The target, a bacterial EndoU nuclease domain-containing protein from Pseudomonadota, posed a mixed chemical problem. At this site a helix bearing nonpolar side chains lay beside a strand with exposed backbone groups, so a binder had to cover greasy surface while also satisfying hydrogen bonds. All structures and binding effects described here were computed, not measured.

Target sequence: MWPGQPGKTVFPRSWSADKIVHEVGDIATSPNTKWYAQTGTGGIYTSKGDPAKWVAYEVRDGVRMRVVYQPATGKVVTAFPDNAPIPTYKPIK

Starting 64-residue minibinder: EEEIREMERALRSGDMARFYALLVNFLREFGNRRVRRRLLRAADRAEEDPEEAIRAFREVRAEQ

Computed backbone of the complex, before any changes:
């Protein structure tokens, strides 16, 4: 079954909301998560003073997940399985 | 309130990625395991029946 947008997929049907929330939350809080600058150069704010967005790609139970996080607010912006080619982002740290 | 309205908009537009992100942030407001489990059970049906899930979120919040 093909989703409507290549690369952006739905979570497996075997994943409950509990599983989804657990994995997204763990990626957002784990010290092992590798963050990249989606906006800005790696700080909490961009050079223009806007809240920066950080992006991570992490594999959980065979599912590669893209998670976008905003460190200035502590909020997850979006999270989904993503198999598209990963853009070249600048690593944070 | 505004968080639940944002979840409702995400579900109605079919944006499940946004819905789950909002749900993660929303659940941080509740420390009680039974309350969180009730919210997660409602979320399990949100794709099939968004109106019922949103009603459940509002009911749980009102009870707190």

The binder's helix 2 made most of the contacts. Its Tyr20 lay against target Phe11, Ala17 and Ile20, and its Leu23, Val24 and Leu27 gathered around target Val21. This design was the initial lead.

Variant 1 made Ala17Gly and Glu29Leu in helix 2. Binder Ala17 had rested on target Phe80, while Glu29 had no lasting contact. The prediction placed the pair level with the current lead, which was kept. Gly17 formed a backbone-to-backbone hydrogen bond with target Ala79, and binder Ala21 reached target Val77, but these contacts brought no net gain in this combination.

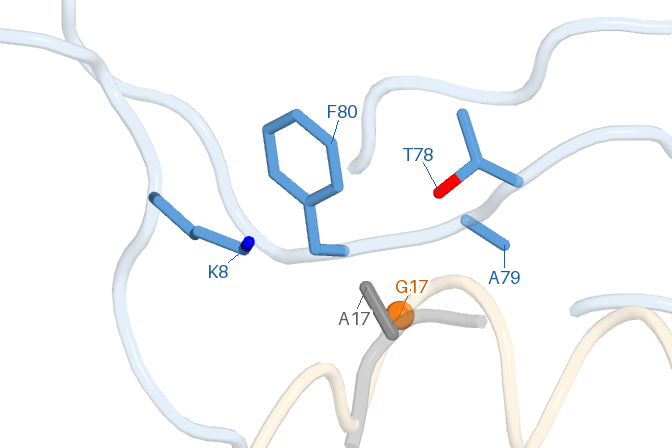
Ala17Gly near target Thr78, Ala79 and Phe80, with the old side chain gray, the new residue orange and target residues blue. Here and below, any dashes link polar atoms that lie close in one sampled model; the text counts only contacts that most of the models share.

Variant 2 combined Ala17Leu, Arg28Leu and Leu40Tyr. Binder Ala17 had touched target Phe80, Arg28 in helix 2 had hydrogen-bonded to the target's Gly74 backbone, and Leu40 in helix 3 had covered target Ala17, Asp18 and Val21. Carrying these substitutions, the binder was severely impaired in predicted binding. No reliable bound arrangement emerged, so crowding by the larger residues at 17 and 40 remained a conjecture.

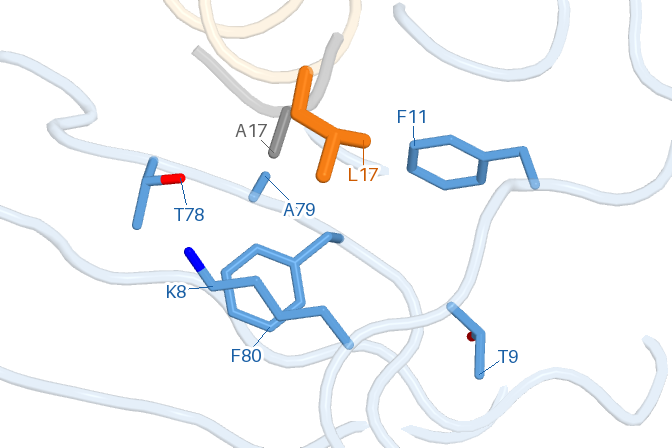
Ala17Leu beside target Phe11, Thr78, Ala79 and Phe80.

Variant 3 introduced Asn25Ser and Leu27Met in helix 2 and Asp44Ile in helix 3. Asn25 had leaned on target Lys75 and bonded to the Val76 backbone, Leu27 had touched target Val21, and Asp44 had bonded to the backbone of target Ala17. Per the model, binding moved sharply downward. Ser25 and Met27 preserved their contacts, but Ile44 only grazed target Ala17. Isoleucine's side chain cannot accept a hydrogen bond, making it the likeliest cause, though it was not tested alone.

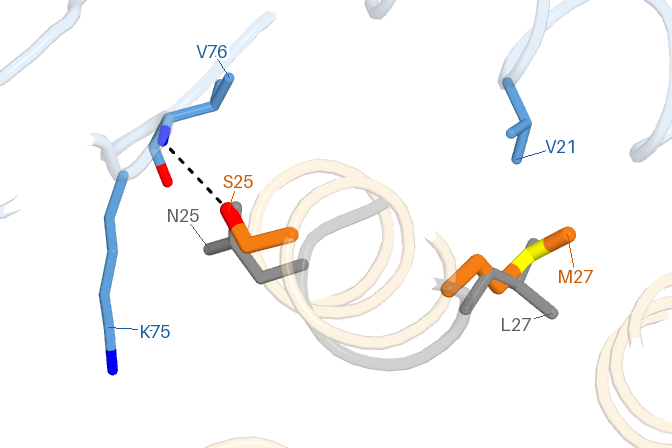
Asn25Ser and Leu27Met with target Val21, Lys75 and Val76.

Variant 4 paired Ala17Gly, removing the methyl that met target Phe80, with Leu22Ala at a helix 2 position lacking steady contact. The predicted direction for binding was upward, and this became the current lead. Gly17 again bonded to the target's Ala79 backbone and Ala21 reached target Val77, while Glu2 and Glu3 in helix 1 gained salt bridges to target Lys75. Glycine probably let the backbones approach more closely, but given the tie in variant 1, the accompanying substitution seemed to matter too.

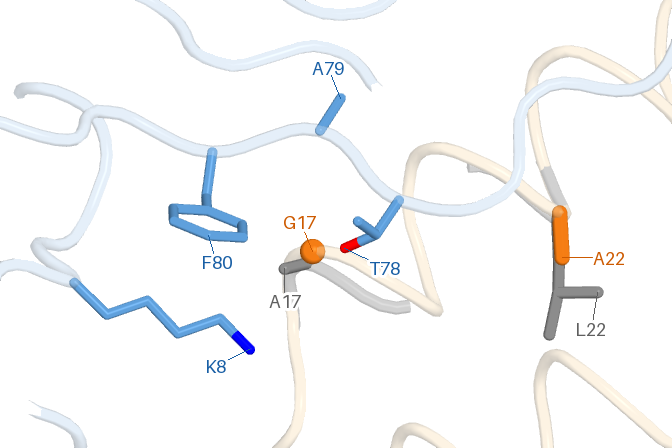
Ala17Gly and Leu22Ala with target Thr78, Ala79 and Phe80.

Variant 5 carried Ala21Gly, Leu39Ile and Arg61Leu. Ala21 in helix 2 had nestled against target Val76, Val77 and Thr78, whereas Leu39 in helix 3 and Arg61 in helix 4 had no regular target partner. Predicted binding after these changes was weaker. Gly21 merely brushed Val76 and binder Leu40 lost target Val21, although binder Gly17 gained a hydrogen bond to target Thr78 and Arg36 a salt bridge to target Asp18. Lost packing may have contributed, as may the other substitutions.

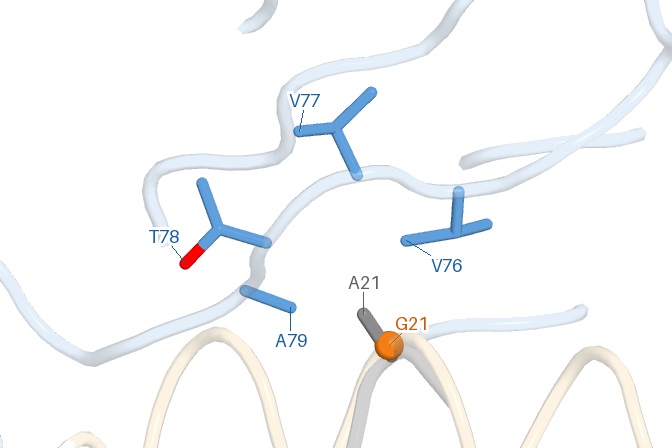
Ala21Gly facing target Val76, Val77, Thr78 and Ala79.

Variant 6 made Arg18Glu and Leu40Arg. Arg18 in helix 2 had bonded through its backbone to target Thr78, and Leu40 had spanned target Ala17, Asp18 and Val21. The calculation placed this variant far below the current lead. Glu18 kept the backbone bond. Arg40 formed a salt bridge with Asp18 but left Ala17 and Val21, suggesting that an ion pair poorly replaced nonpolar cover. The charge reversal at 18 could also have hurt.

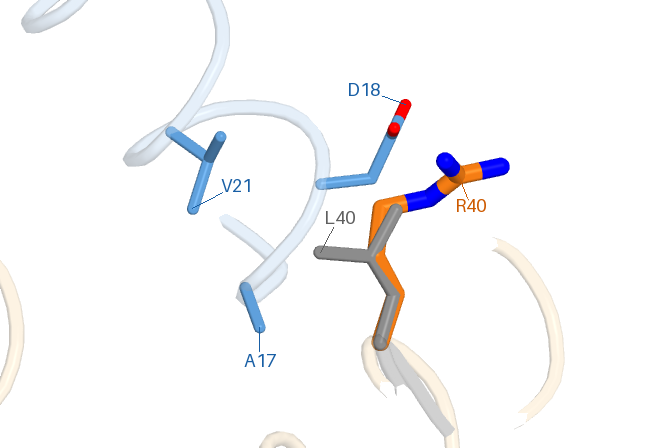
Leu40Arg beside target Ala17, Asp18 and Val21.

Variant 7 combined Val24Ile, Arg28Leu and Leu40Tyr. Binder Val24 had contacted target Val21 and Val24, Arg28 the target's Gly74 backbone, and Leu40 the target helix. With these, the binder was greatly impaired in modelled binding. Ile24 held its contacts, but Leu28 could not hydrogen-bond to Gly74, Tyr40 lost target Ala17, and binder Glu2 lost its salt bridge. Arg28Leu and Leu40Tyr had also appeared in variant 2, casting suspicion on them without separating their effects.

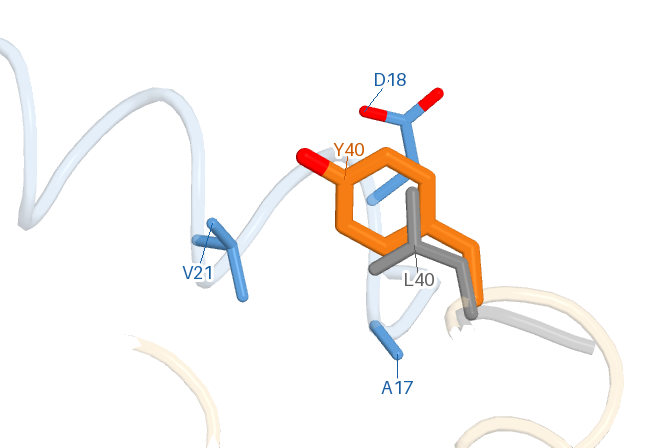
Leu40Tyr with target Ala17, Asp18 and Val21.

Variant 8 joined Ala21Gly, at the contact with target Val76 through Thr78, to Val35Thr, at a helix 3 position with no stable target contact. Computed binding moved downward. Gly21 only skimmed Val76 and Val77, while the added polar contacts of variant 5 returned. They apparently did not make up for the missing methyl, although a polar threonine might have carried its own cost.

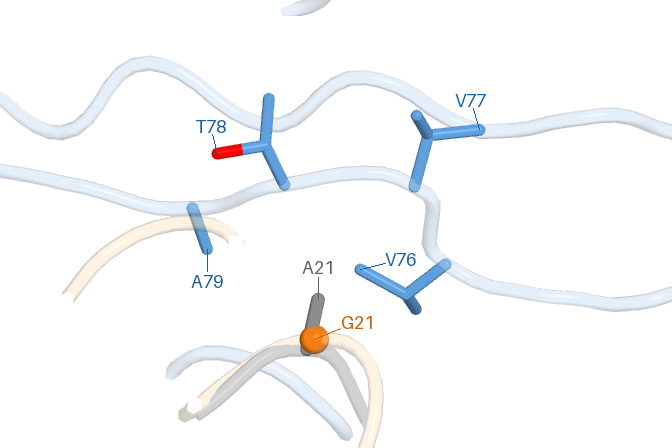
Ala21Gly alongside target Val76, Val77 and Thr78.

Variant 9 introduced Ala21Leu, Arg28Gln and Leu40Val, altering residues that had met the target's strand, Gly74 backbone and helix, respectively. The direction for predicted binding was steeply downward. Leu21 still touched the strand, but the binder shifted, losing its Gly17 bond to target Ala79 and its Tyr20 contact with target Phe11. Gln28 scarcely reached Gly74 and Val40 missed target Val21, though binder Arg36 engaged target Asp18. Leucine may have wedged the backbones apart while the shorter residues lost reach.

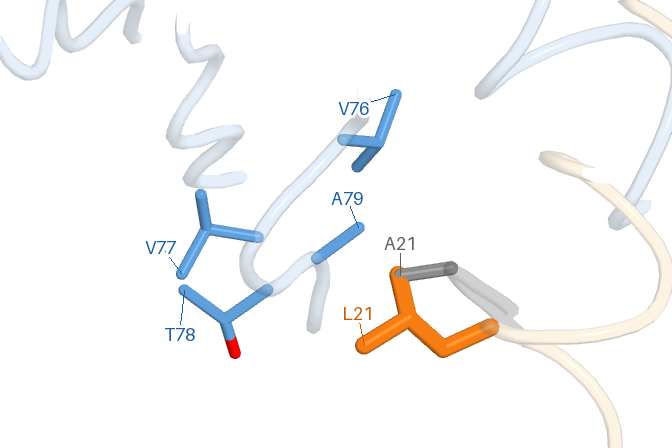
Ala21Leu facing target Val76, Val77, Thr78 and Ala79.

Variant 10 made Glu3Asp in helix 1, with Glu59Arg and Val60Ala in helix 4. Only Glu3 had engaged the target, through a salt bridge to Lys75. Binding afterward was predicted to be stronger, and all three substitutions passed into the current lead. Asp3 kept the bridge, binder Glu2 lost its own, and the helix 4 residues stayed unengaged. The contacts did not explain the gain.

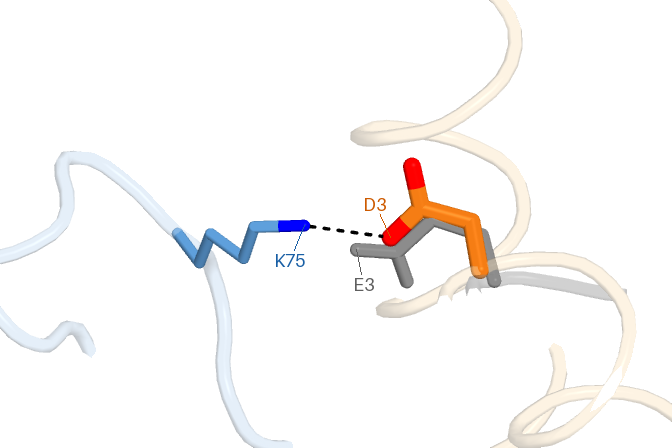
Glu3Asp near target Lys75.

Variant 11 paired Glu6Leu, at a helix 1 position without steady contact, with Ala21Gly, where alanine had sat against the target strand. The model placed it about level with the current lead, and it was not adopted. Gly21 again made only glancing contact and Gly17 bonded to target Thr78, while binder Tyr20 lost target Ala17 and Arg18 neared the like-charged target Lys53. Any cost of glycine at 21 thus seemed to depend on the surrounding sequence.

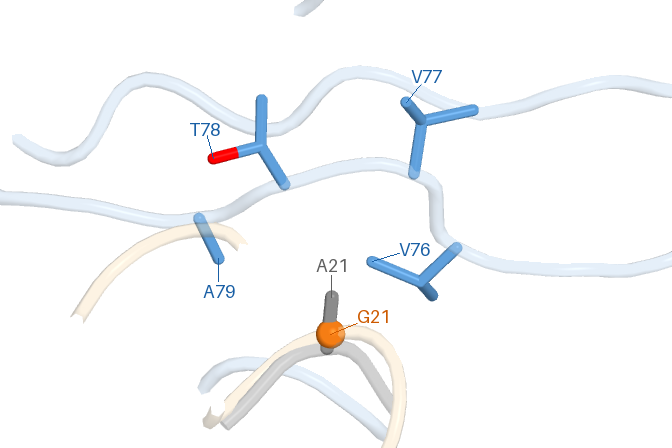
Ala21Gly with target Val76, Val77 and Thr78.

Variant 12 carried Gly17Tyr, Tyr20Val and Ala21Phe. Gly17 had bonded to target Ala79, Tyr20 had covered target Phe11, Ala17 and Ile20, and Ala21 had fitted against the strand. So altered, the binder was heavily impaired in expected binding. The model could not place it with confidence. Plausibly, aromatic rings found no room at 17 and 21, while valine underfilled the tyrosine's space.

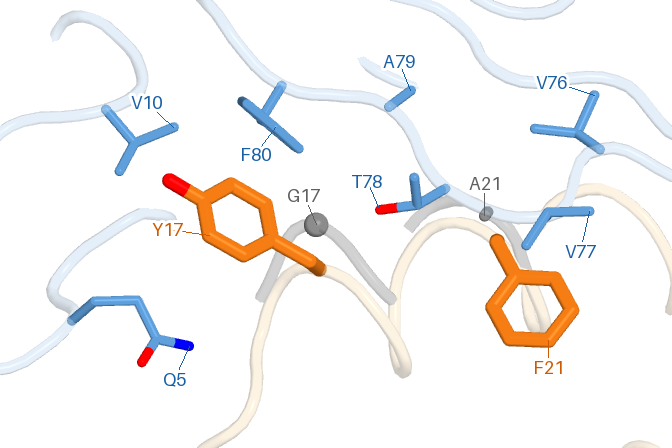
Gly17Tyr and Ala21Phe with target Gln5, Val10 and Val76 through Phe80.

Variant 13 made Glu8Arg in helix 1, Gly31Lys in a loop and Leu39Ile in helix 3, none at a residue in lasting contact with the target. Modelled binding moved neither up nor down appreciably, and the current lead stood. The replacements also stayed clear, consistent with tolerant positions outside the interface.

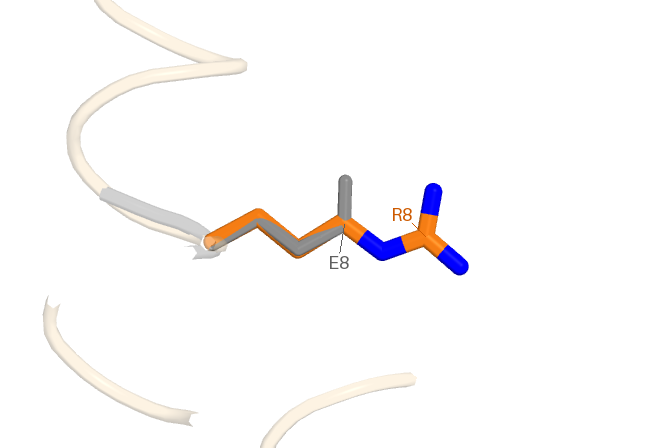
Glu8Arg, with no target residue close enough to draw.

Variant 14 combined Arg12Lys in helix 1 with Arg61Leu in helix 4. Neither arginine had steadily touched the target. The computed direction for binding was far downward. Neither replacement engaged the target, but binder Tyr20 lost target Ala17, while Glu29 and Arg36 gained salt bridges to target Lys75 and Asp18. These changes did not account for so large a loss. Arg61Leu had also been in variant 5, so an indirect effect on the binder's fold was possible.

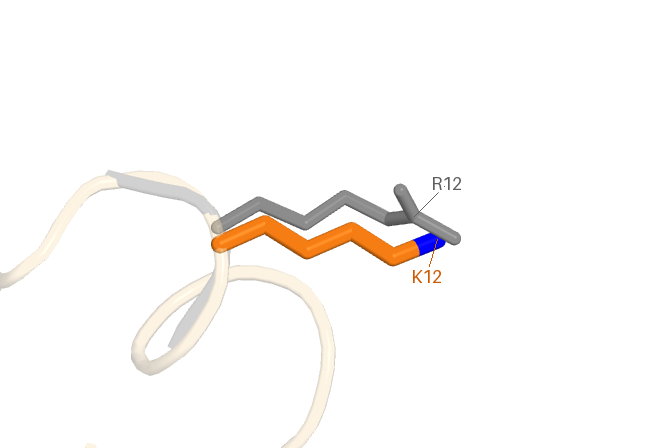
Arg12Lys, with no target residue in drawing range.

Variant 15 introduced Glu51Asp and Glu52Ala in helix 4, where neither glutamate had a consistent target partner. Predicted binding was about the same, and the pair was not carried forward. No contacts appeared, suggesting that these acids mattered little to recognition.

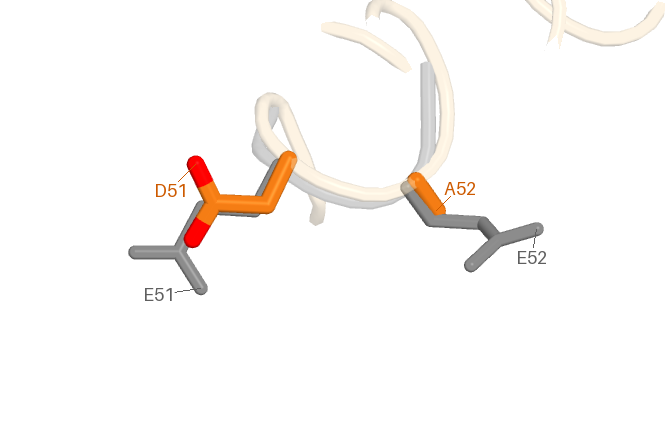
Glu51Asp and Glu52Ala, with no target residue near enough to show.

Variant 16 made Leu40Ala and Ala43Phe in helix 3. Leu40 had covered target Ala17, Asp18 and Val21, while Ala43 had just brushed Ala17. The prediction put it far below the current lead. Ala40 lost Val21, Phe43 pressed on target Trp2 and Ala17, and the binder changed position. Its Tyr20 left target Ala17 and made new contacts with Val10 and the Phe11 backbone, its Leu23 left Val21, and its Arg28 released target Gly74. Relocating bulk along helix 3 probably unseated helix 2.

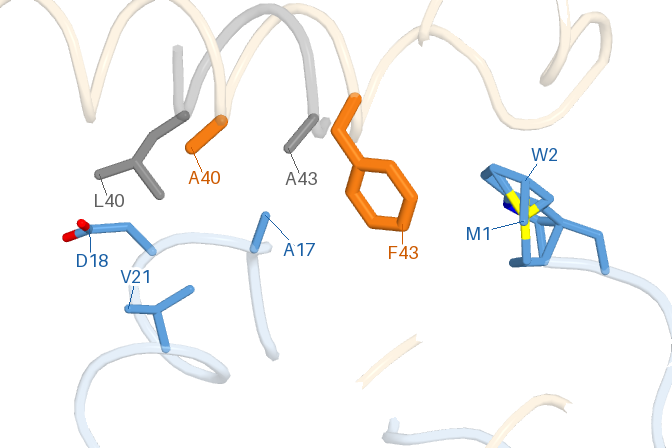
Leu40Ala and Ala43Phe with target Trp2, Ala17, Asp18 and Val21.

Variant 17 combined Arg18Gln, Arg28Gln and Asp44Ser, at residues that had hydrogen-bonded to target Thr78, Gly74 and Ala17, respectively. Carrying these, the binder was impaired in predicted binding. None of those bonds survived. Gln28 and Ser44 were probably too short to reach their partners despite being polar, though the loss could not be assigned to one substitution.

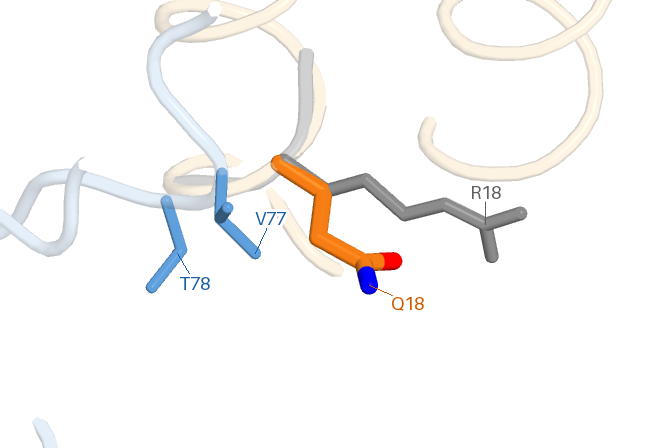
Arg18Gln beside target Val77 and Thr78.

The best design overall was variant 10, which differed from the start by Glu3Asp, Ala17Gly, Leu22Ala, Glu59Arg and Val60Ala. It was predicted to bind far better than the starting design, with a confidently modelled interface.

Final sequence: EEDIREMERALRSGDMGRFYAALVNFLREFGNRRVRRRLLRAADRAEEDPEEAIRAFRRARAEQ

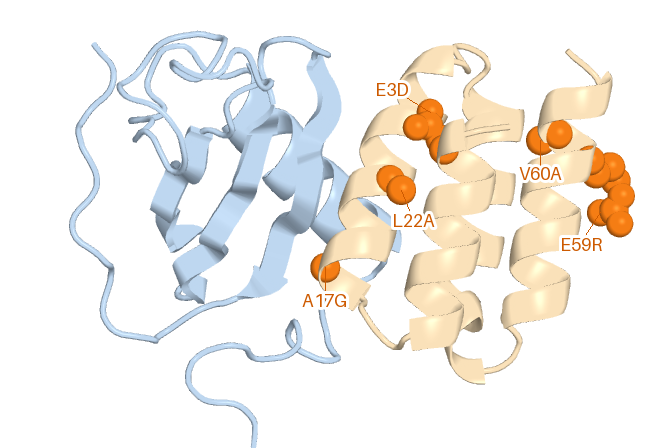
The final complex, with the target pale blue, the binder pale orange and side chains that differ from the start as orange spheres.

Taken together, the predictions favored small binder residues against the target strand: glycine at 17, bonding to the Ala79 backbone, and alanine at 21. Over the target helix they favored retaining an aromatic Tyr20, which also met Phe11, and aliphatic Leu23, Val24, Leu27 and Leu40 around target Val21. The preferred polar side chains reached target backbone, with Asn25 bonding to Val76, Arg28 to Gly74 and Asp44 to Ala17, while the backbone of Arg18 met target Thr78 and an acid at binder position 3 paired with target Lys75. The predictions disfavored variants with bulk at 17, 21 or 43, any tested replacement of Leu40, or shorter or nonpolar residues at 28 and 44. Because substitutions always came in groups, these preferences remained inferences, and even positions away from the interface could not be assumed free to change.